Designing a minibinder against bacterial superoxide dismutase

The target is a bacterial superoxide dismutase: MSFELPALPYAMDALEPRISKETLEFHYGKHHQAYVTNLNKLVAGTEFENASLEEIIKKSSGGVFNNAAQVWNHTFYWNCLTPNAKAKPEGALAEAIAKKWGSFEAFVEAFTASAAGNFGSGWTWLVKKPSGDLEIVNTSNAATPLTGDDKPLLTCDVWEHAYYIDYRNARPKYLENFWALVNWNFVEQNFA

We start from this 92-residue minibinder: HHHLSSAEEAVDAYDKADVYEFSEKKDEWINAIYDGGPIEAAEEMIAYYKEQYEEALEAYKKGLASESLLQLYERMIAEAEFDLEKYKKAQQ

The predicted pose of the binder on its target:
């Protein structure tokens, strides 16, 4: 069995002007595709040849883990974004955020600070813990909540390839624009 | 919807070309770290970023590269040096 690059949920230029078509051609078309291609090469003829992506992430190490986790993380990231974003979450998710951080705006500030301070390349996540509690977590490089018991709700890619074409070294500017693209319907589904 | 001047366009193109190469190189070295050669990979990353910093600095002095590109390589060097120390401690 081989993995495939999933179709984007929107057109390549749909996130303009906040994330350019050029960025998606590079980030999705080259980086995400390369992780898929590498994963397929690495698992062929191994114990993981017919394993699910999630099983590989939970059980593998080395280059197999790196490429499998990045395939999953990027697929999740594209689903976290939409050209038709509503401004804020609603319902049970909104209530949980307000309970944890006091307000949506306080949550945005906390998440943004965490992502801006995520040293190096990696990901910043909103997760739901087994207790039902919400938490903001940073991971480095390919690392992902899927290796633990937390349920990922939202992620932001802070690898340089996510933002440097549009924002250069200004990760804070990328993060300001990220919020306008968050697919809160998807995050709400993940929370349920 | 923002139009750059001709000088800004040249700097933008220089920075962007570097981003493409940098991003591919980073993927290669992160794979090497995961494959069990973290100290060697980190040392190679540091050497590469220091070389790129010197090239970018020369271009910056000529008005061909941005200050933000210098800051990128400074951050990458700091990250790789921090990781190198972490990997060395893990081997002790």

Every structure and binding outcome here is a computed prediction, not a laboratory measurement.

1. The starting design is our template, the best binder so far. We give it tyrosine in place of Asp15, serine in place of Asp35 and valine in place of Ala78, and it is predicted to bind far worse. In the template, Asp15 forms a salt bridge with target Arg168, Asp35 hydrogen-bonds to the backbone of target Gly63, and Ala78 grazes target Phe119. Losing those polar links may be costly, but the variant cannot be placed reliably.

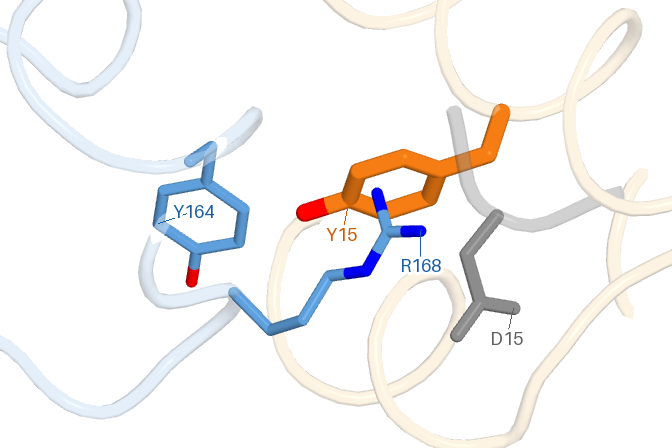
Tyrosine in place of Asp15 near target Tyr164 and Arg168, with the old side chain gray, the new one orange and target residues blue. These views use one predicted model apiece and draw its polar contacts as dashes; a bond that most other predictions lack is treated as absent in the text.

2. With glutamate in place of Lys16, tyrosine in place of Asn31 and glutamate in place of Leu69, predicted binding is greatly reduced. The binder's Lys16 pairs with target Glu22, Asn31 hydrogen-bonds to target Asn66 and Asn67, and Leu69 is peripheral. No dependable complex emerges, so repulsion at position 16 and crowding at 31 remain guesses.

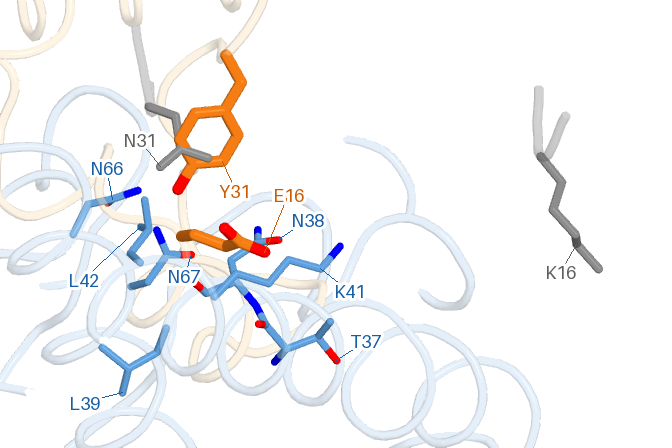
Tyrosine in place of Asn31 and glutamate in place of Lys16, overlaid on the earlier pose, with target residues including Asn66 and Asn67.

3. Next come glutamate in place of Asp12 and glutamine in place of Arg75, which score below the template. Salt bridges from Asp12 to target Arg168 and from Arg75 to target Glu160 fade to glancing contacts, and a hydrogen bond to target Tyr163 goes. Either substitution could be responsible. Notice that keeping the charge at position 12 does not keep the bridge.

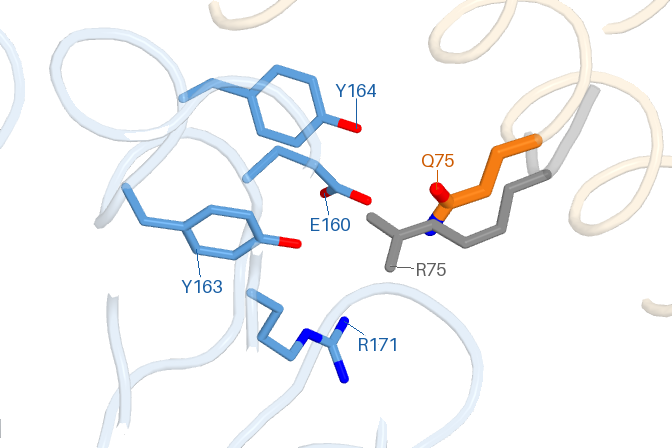
Glutamine in place of Arg75, with target Glu160, Tyr163, Tyr164 and Arg171.

4. Aspartate in place of Ser68 and tyrosine in place of Asp83 come out far ahead in the prediction, giving a new template. Both sit in the binder's third helix. Where Ser68 only brushes the surface, Asp68 rests against target Arg168 and uses its backbone to hydrogen-bond to target Tyr164 and Asn169. Tyr83 hydrogen-bonds to target Asn141, whereas Asp83 has no steady partner. Securing both spots plausibly outweighs the hydrogen bonds lost between them.

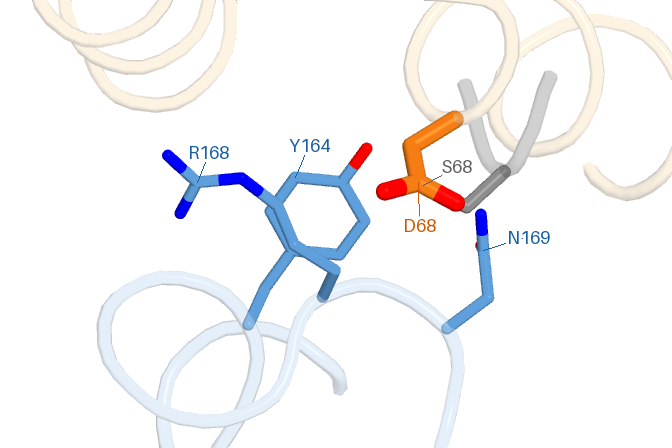
Aspartate in place of Ser68, with target Tyr164, Arg168 and Asn169.

5. Now take glutamate in place of Lys16 and proline in place of Asp35. The pair scores far below the template, and its position on the target is uncertain. As in step 2, an acid replaces the lysine that pairs with target Glu22. Proline also removes the side chain bonded to target Gly63 and may distort the first helix.

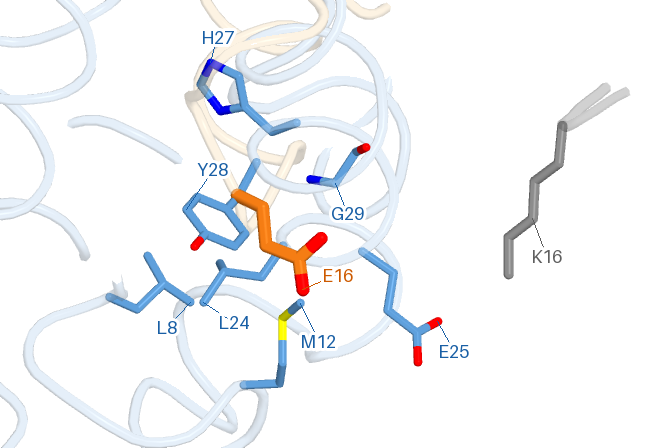
Glutamate in place of Lys16, overlaid on the earlier pose, with target residues including Leu24, Glu25 and Tyr28.

6. This step puts glutamate in place of Ile30, lysine in place of Gln71 and alanine in place of Phe82, and is expected to reduce affinity sharply. In the template, Ile30 lies against target Asn141 and Trp159, Phe82 meets target Phe119, and Gln71 skims target Asn169. Lacking a trustworthy new structure, we can only suspect that lost nonpolar packing is to blame.

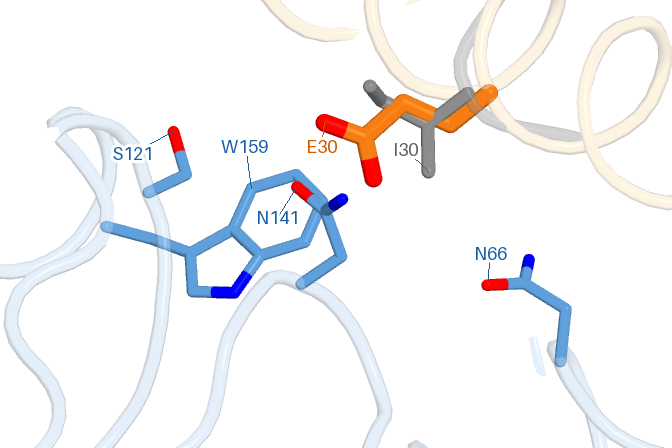
Glutamate in place of Ile30, with target Asn66, Ser121, Asn141 and Trp159.

7. Serine in place of Asp12, glutamate in place of Tyr20 and asparagine in place of Ser23 come out far behind in the prediction. Asp12 bridges to target Arg168, Ser23 touches target Phe26, and Tyr20 covers target Phe26 and Ile165 while hydrogen-bonding to target Glu22. An acid seems poorly suited to that greasy patch beside another acid, though no reliable binding arrangement is found.

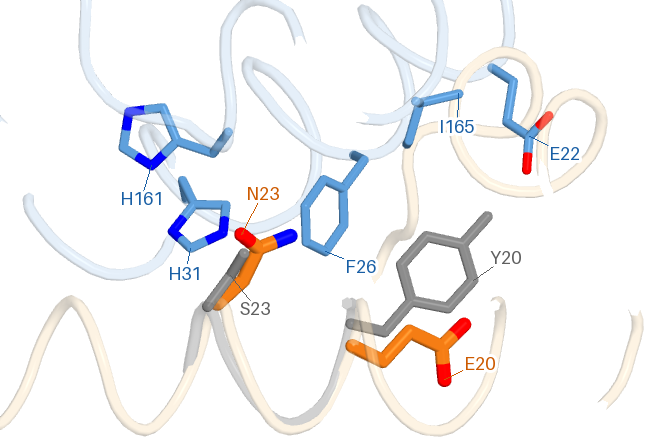
Glutamate in place of Tyr20 and asparagine in place of Ser23, overlaid on the earlier pose, with target Glu22, Phe26, His31, His161 and Ile165.

8. With threonine in place of Ser5, phenylalanine in place of Val19 and histidine in place of Phe82, the design is predicted to bind better and becomes the template. Val19 reaches only target Tyr164, while Phe19 also meets the target's Phe26, Glu160, His161 and Ile165. Nearby, binder Ser23 gains a hydrogen bond to target His31. Loop position 5 has no steady contact and position 82 keeps target Phe119, so the ring filling a pocket is the likeliest explanation, although it is not tested alone.

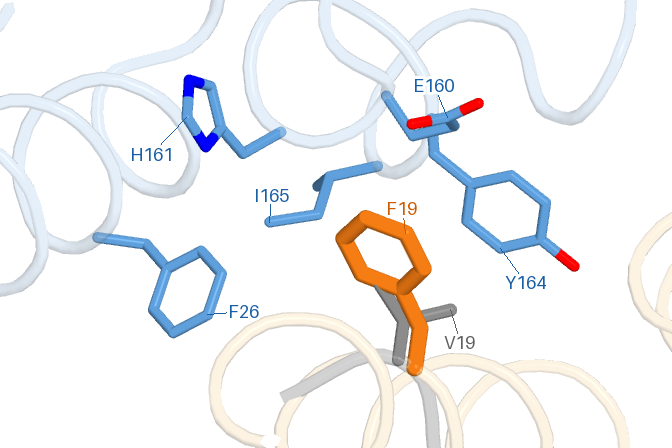
Phenylalanine in place of Val19, with target Phe26, Glu160, His161, Tyr164 and Ile165.

9. We try alanine in place of Phe19, serine in place of Asn31 and threonine in place of Arg75, and predicted binding is greatly reduced. Ala19 retains only target Tyr164, Ser31 holds target Asn66 but loses Asn67, and Thr75 lets go of target Glu160 and Asn169. Each shorter side chain gives up contact, so the cost may be shared.

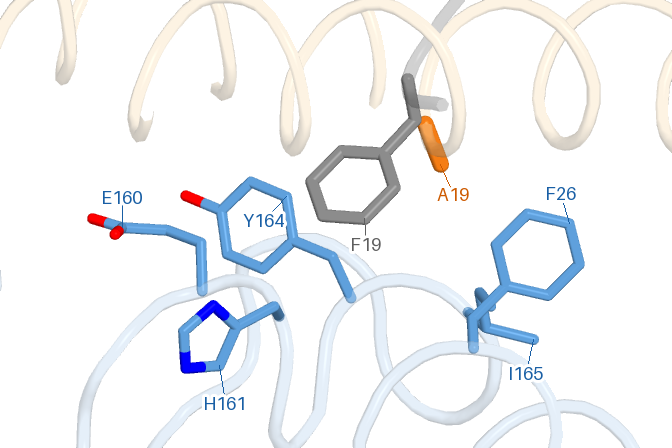
Alanine in place of Phe19, with target Phe26, Glu160, His161, Tyr164 and Ile165.

10. Glutamine in place of Lys16 and asparagine in place of Lys26 score below the template. Gln16 trades a salt bridge for hydrogen bonds to target Glu22 and Arg168. Lys26 lies along target Trp159, bonds to target Ser121 and pairs with target Glu160, whereas Asn26 hardly reaches the surface. These target acids appear to favor long, positively charged partners here.

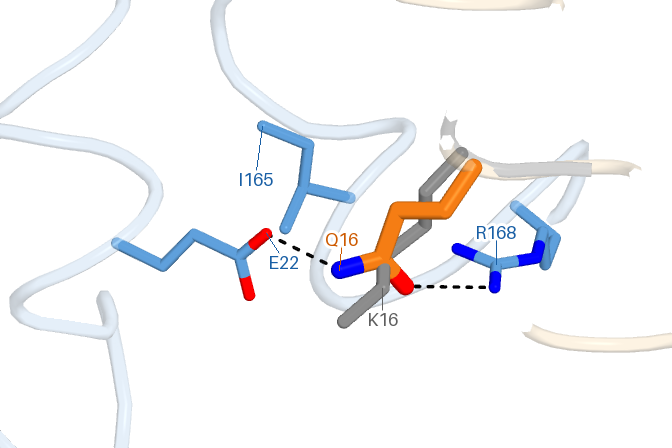
Glutamine in place of Lys16, with target Glu22, Ile165 and Arg168.

11. With methionine in place of Phe22 and tyrosine in place of Leu69, predicted binding is essentially unchanged, and the template stays. Position 22 loses a faint contact with target Glu160, and position 69 only grazes target Tyr164 either way. Such marginal positions probably tolerate some variety.

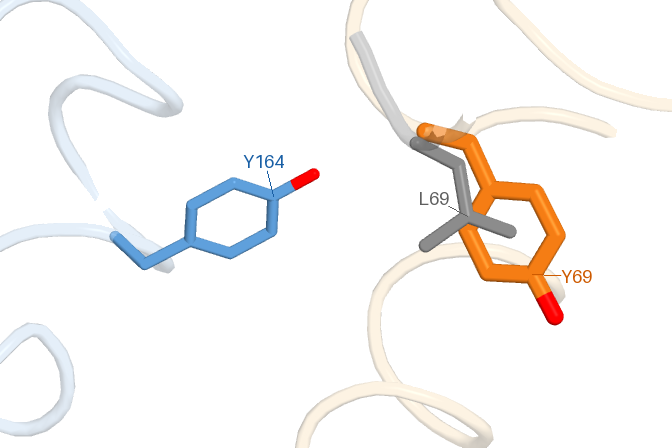
Tyrosine in place of Leu69, with target Tyr164.

12. Phenylalanine in place of Tyr20, histidine in place of Ile30 and serine in place of Asn31 leave the design far behind in the prediction. All three lose their partners and merely brush new ones: Phe20 is now by target Asn141, His30 by target His31, and Ser31 by target Glu160, His161 and Tyr164. This suggests that the whole binder has shifted, and we cannot single out a cause.

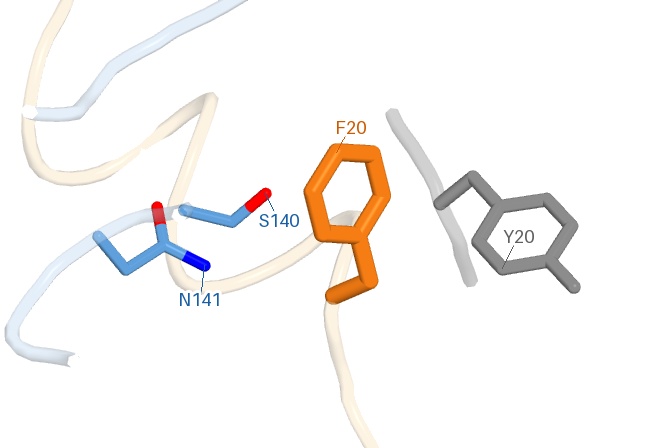
Phenylalanine in place of Tyr20, with the old binder overlaid on the new pose, near target Ser140 and Asn141.

13. Given tyrosine in place of Phe19 and leucine in place of Asn31, the design is predicted to bind worse. Tyr19 keeps most of the ring's packing and adds a hydrogen bond to the backbone of target His161. Leu31 touches target Gly63 but cannot hydrogen-bond to target Asn66 and Asn67. That loss is the more visible suspect, though burying a hydroxyl could also cost something.

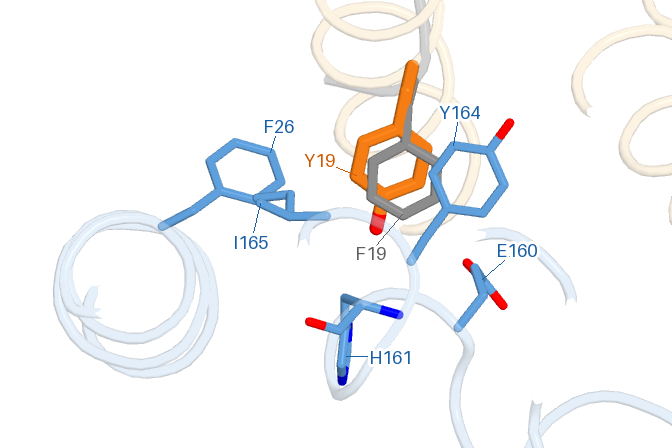
Tyrosine in place of Phe19, with target Phe26, Glu160, His161, Tyr164 and Ile165.

14. Next come asparagine in place of Asp18, phenylalanine in place of Trp29 and leucine in place of Arg75. Predicted binding is improved, and all three enter the template. Positions 18 and 29 make no lasting target contact. Leu75 gives up the salt bridge to target Glu160 and leans on target Asn169, while binder Asp15 gains a hydrogen bond to target Tyr164 and packing against it and target Arg168. The bridge therefore looks dispensable. Leucine may supply packing that glutamine and threonine lack, but each comes with other substitutions.

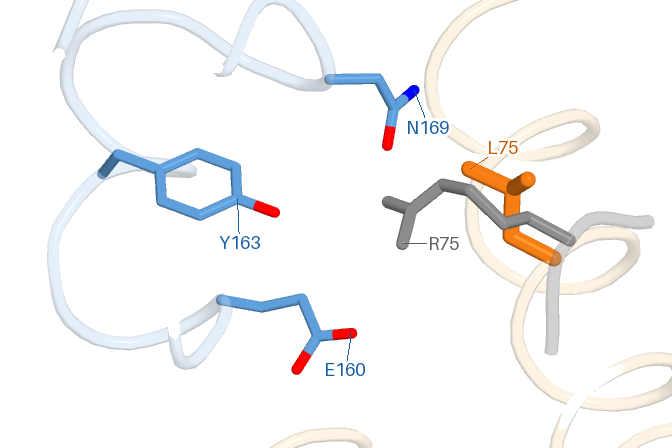
Leucine in place of Arg75, with target Glu160, Tyr163 and Asn169.

15. Lysine in place of Phe19 and leucine in place of Tyr20 are expected to reduce affinity greatly. Lys19 keeps only target Tyr164 and Ile165 and brings a positive charge close to target Arg168. Leu20 meets target Phe26 and Lys30 but loses the hydrogen bond to target Glu22. Binder Asp12 also loses its salt bridge. Poorer packing and charge repulsion probably both contribute.

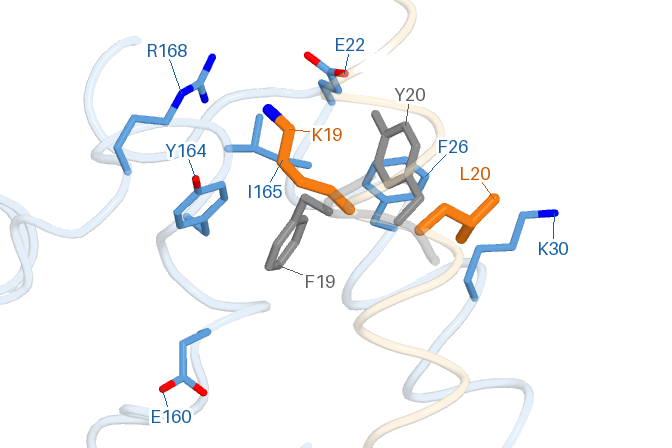
Lysine in place of Phe19 and leucine in place of Tyr20, with target residues including Glu22, Phe26, Tyr164 and Arg168.

16. With methionine in place of Asp15 and glutamine in place of Ile30, the design scores far below the template. Met15 still touches target Arg168, but without the salt bridge or the hydrogen bond to target Tyr164. Gln30 keeps target Trp159 and bonds to target Asn141, yet binder Tyr34 loses its hold on target Phe65 and its bond to target Ala142. The damage may thus extend beyond the substituted residues.

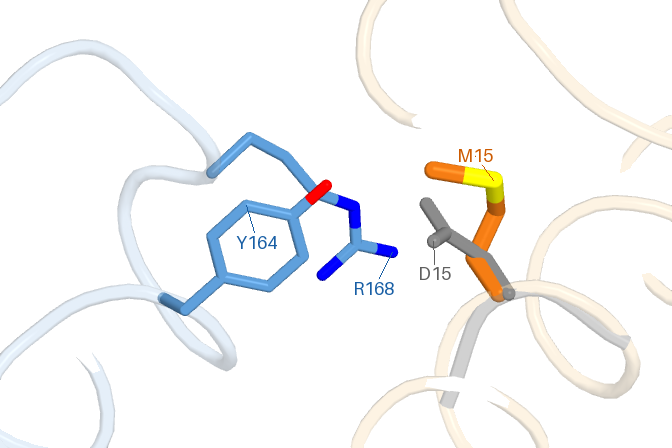
Methionine in place of Asp15, with target Tyr164 and Arg168.

17. This step puts valine in place of Ile30, glutamate in place of Gln71 and valine in place of Glu79, and the design is predicted to bind far worse. In the template, Ile30 meets target Asn141 and Trp159, Gln71 bonds to target Asn169, and Glu79 sits on target Gly120 near the like-charged target Glu160. Removing that repulsion might seem helpful, but the variant has no convincing placement, so contacts cannot explain the result.

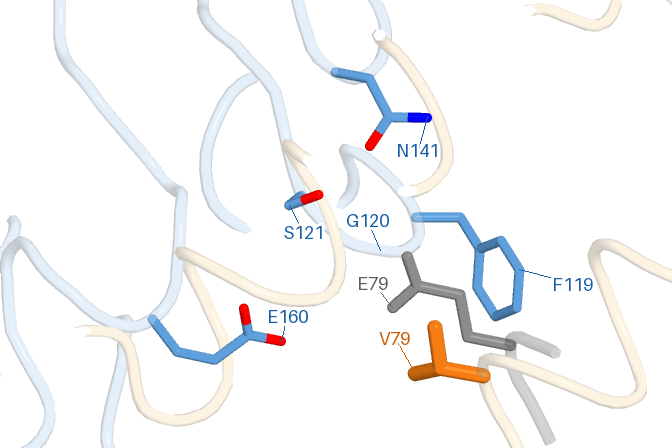
Valine in place of Glu79, overlaid on the earlier pose, with target residues including Phe119, Gly120 and Glu160.

The best design overall comes from step 14 and is predicted to bind far better than the start, with a confidently modelled interface. It carries Thr5, Asn18, Phe19, Phe29, Asp68, Leu75, His82 and Tyr83.

Here is its sequence: HHHLTSAEEAVDAYDKANFYEFSEKKDEFINAIYDGGPIEAAEEMIAYYKEQYEEALEAYKKGLASEDLLQLYELMIAEAEHYLEKYKKAQQ

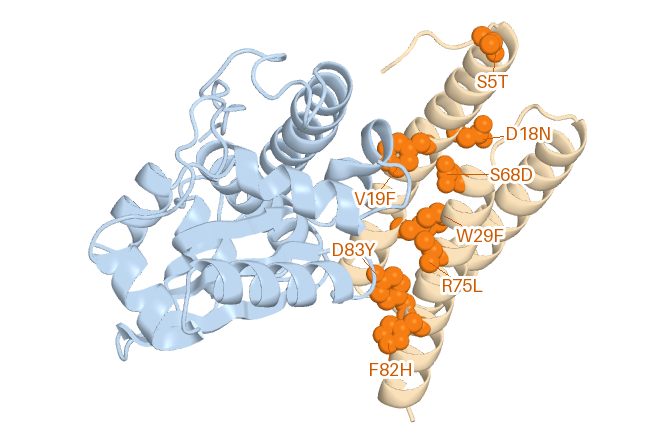
The final complex, with the target pale blue, the binder pale orange and side chains that differ from the start as orange spheres.

So what does this target want? Remembering that substitutions always come in groups here, the predictions favor a first helix with aromatic rings at binder positions 19 and 20, ideally phenylalanine and tyrosine, over target Phe26 and Ile165. They favor matching charges around these: aspartates at 12 and 15 for target Arg168, and lysines at 16 and 26 for target Glu22 and Glu160. Further along, they favor isoleucine at 30 against target Trp159 and asparagine at 31 for target Asn66 and Asn67. Binder Tyr34 packs broadly but is never varied.

On the binder's third helix, the favored combination is Asp68 by target Arg168, Leu75 against target Asn169, a ring at 82 on target Phe119, and Tyr83 reaching target Asn141. The predictions argue against shrinking or charging the binder's rings at 19 and 20, reversing the charge at 16, removing the acid at 15, or replacing Ile30 or Asn31.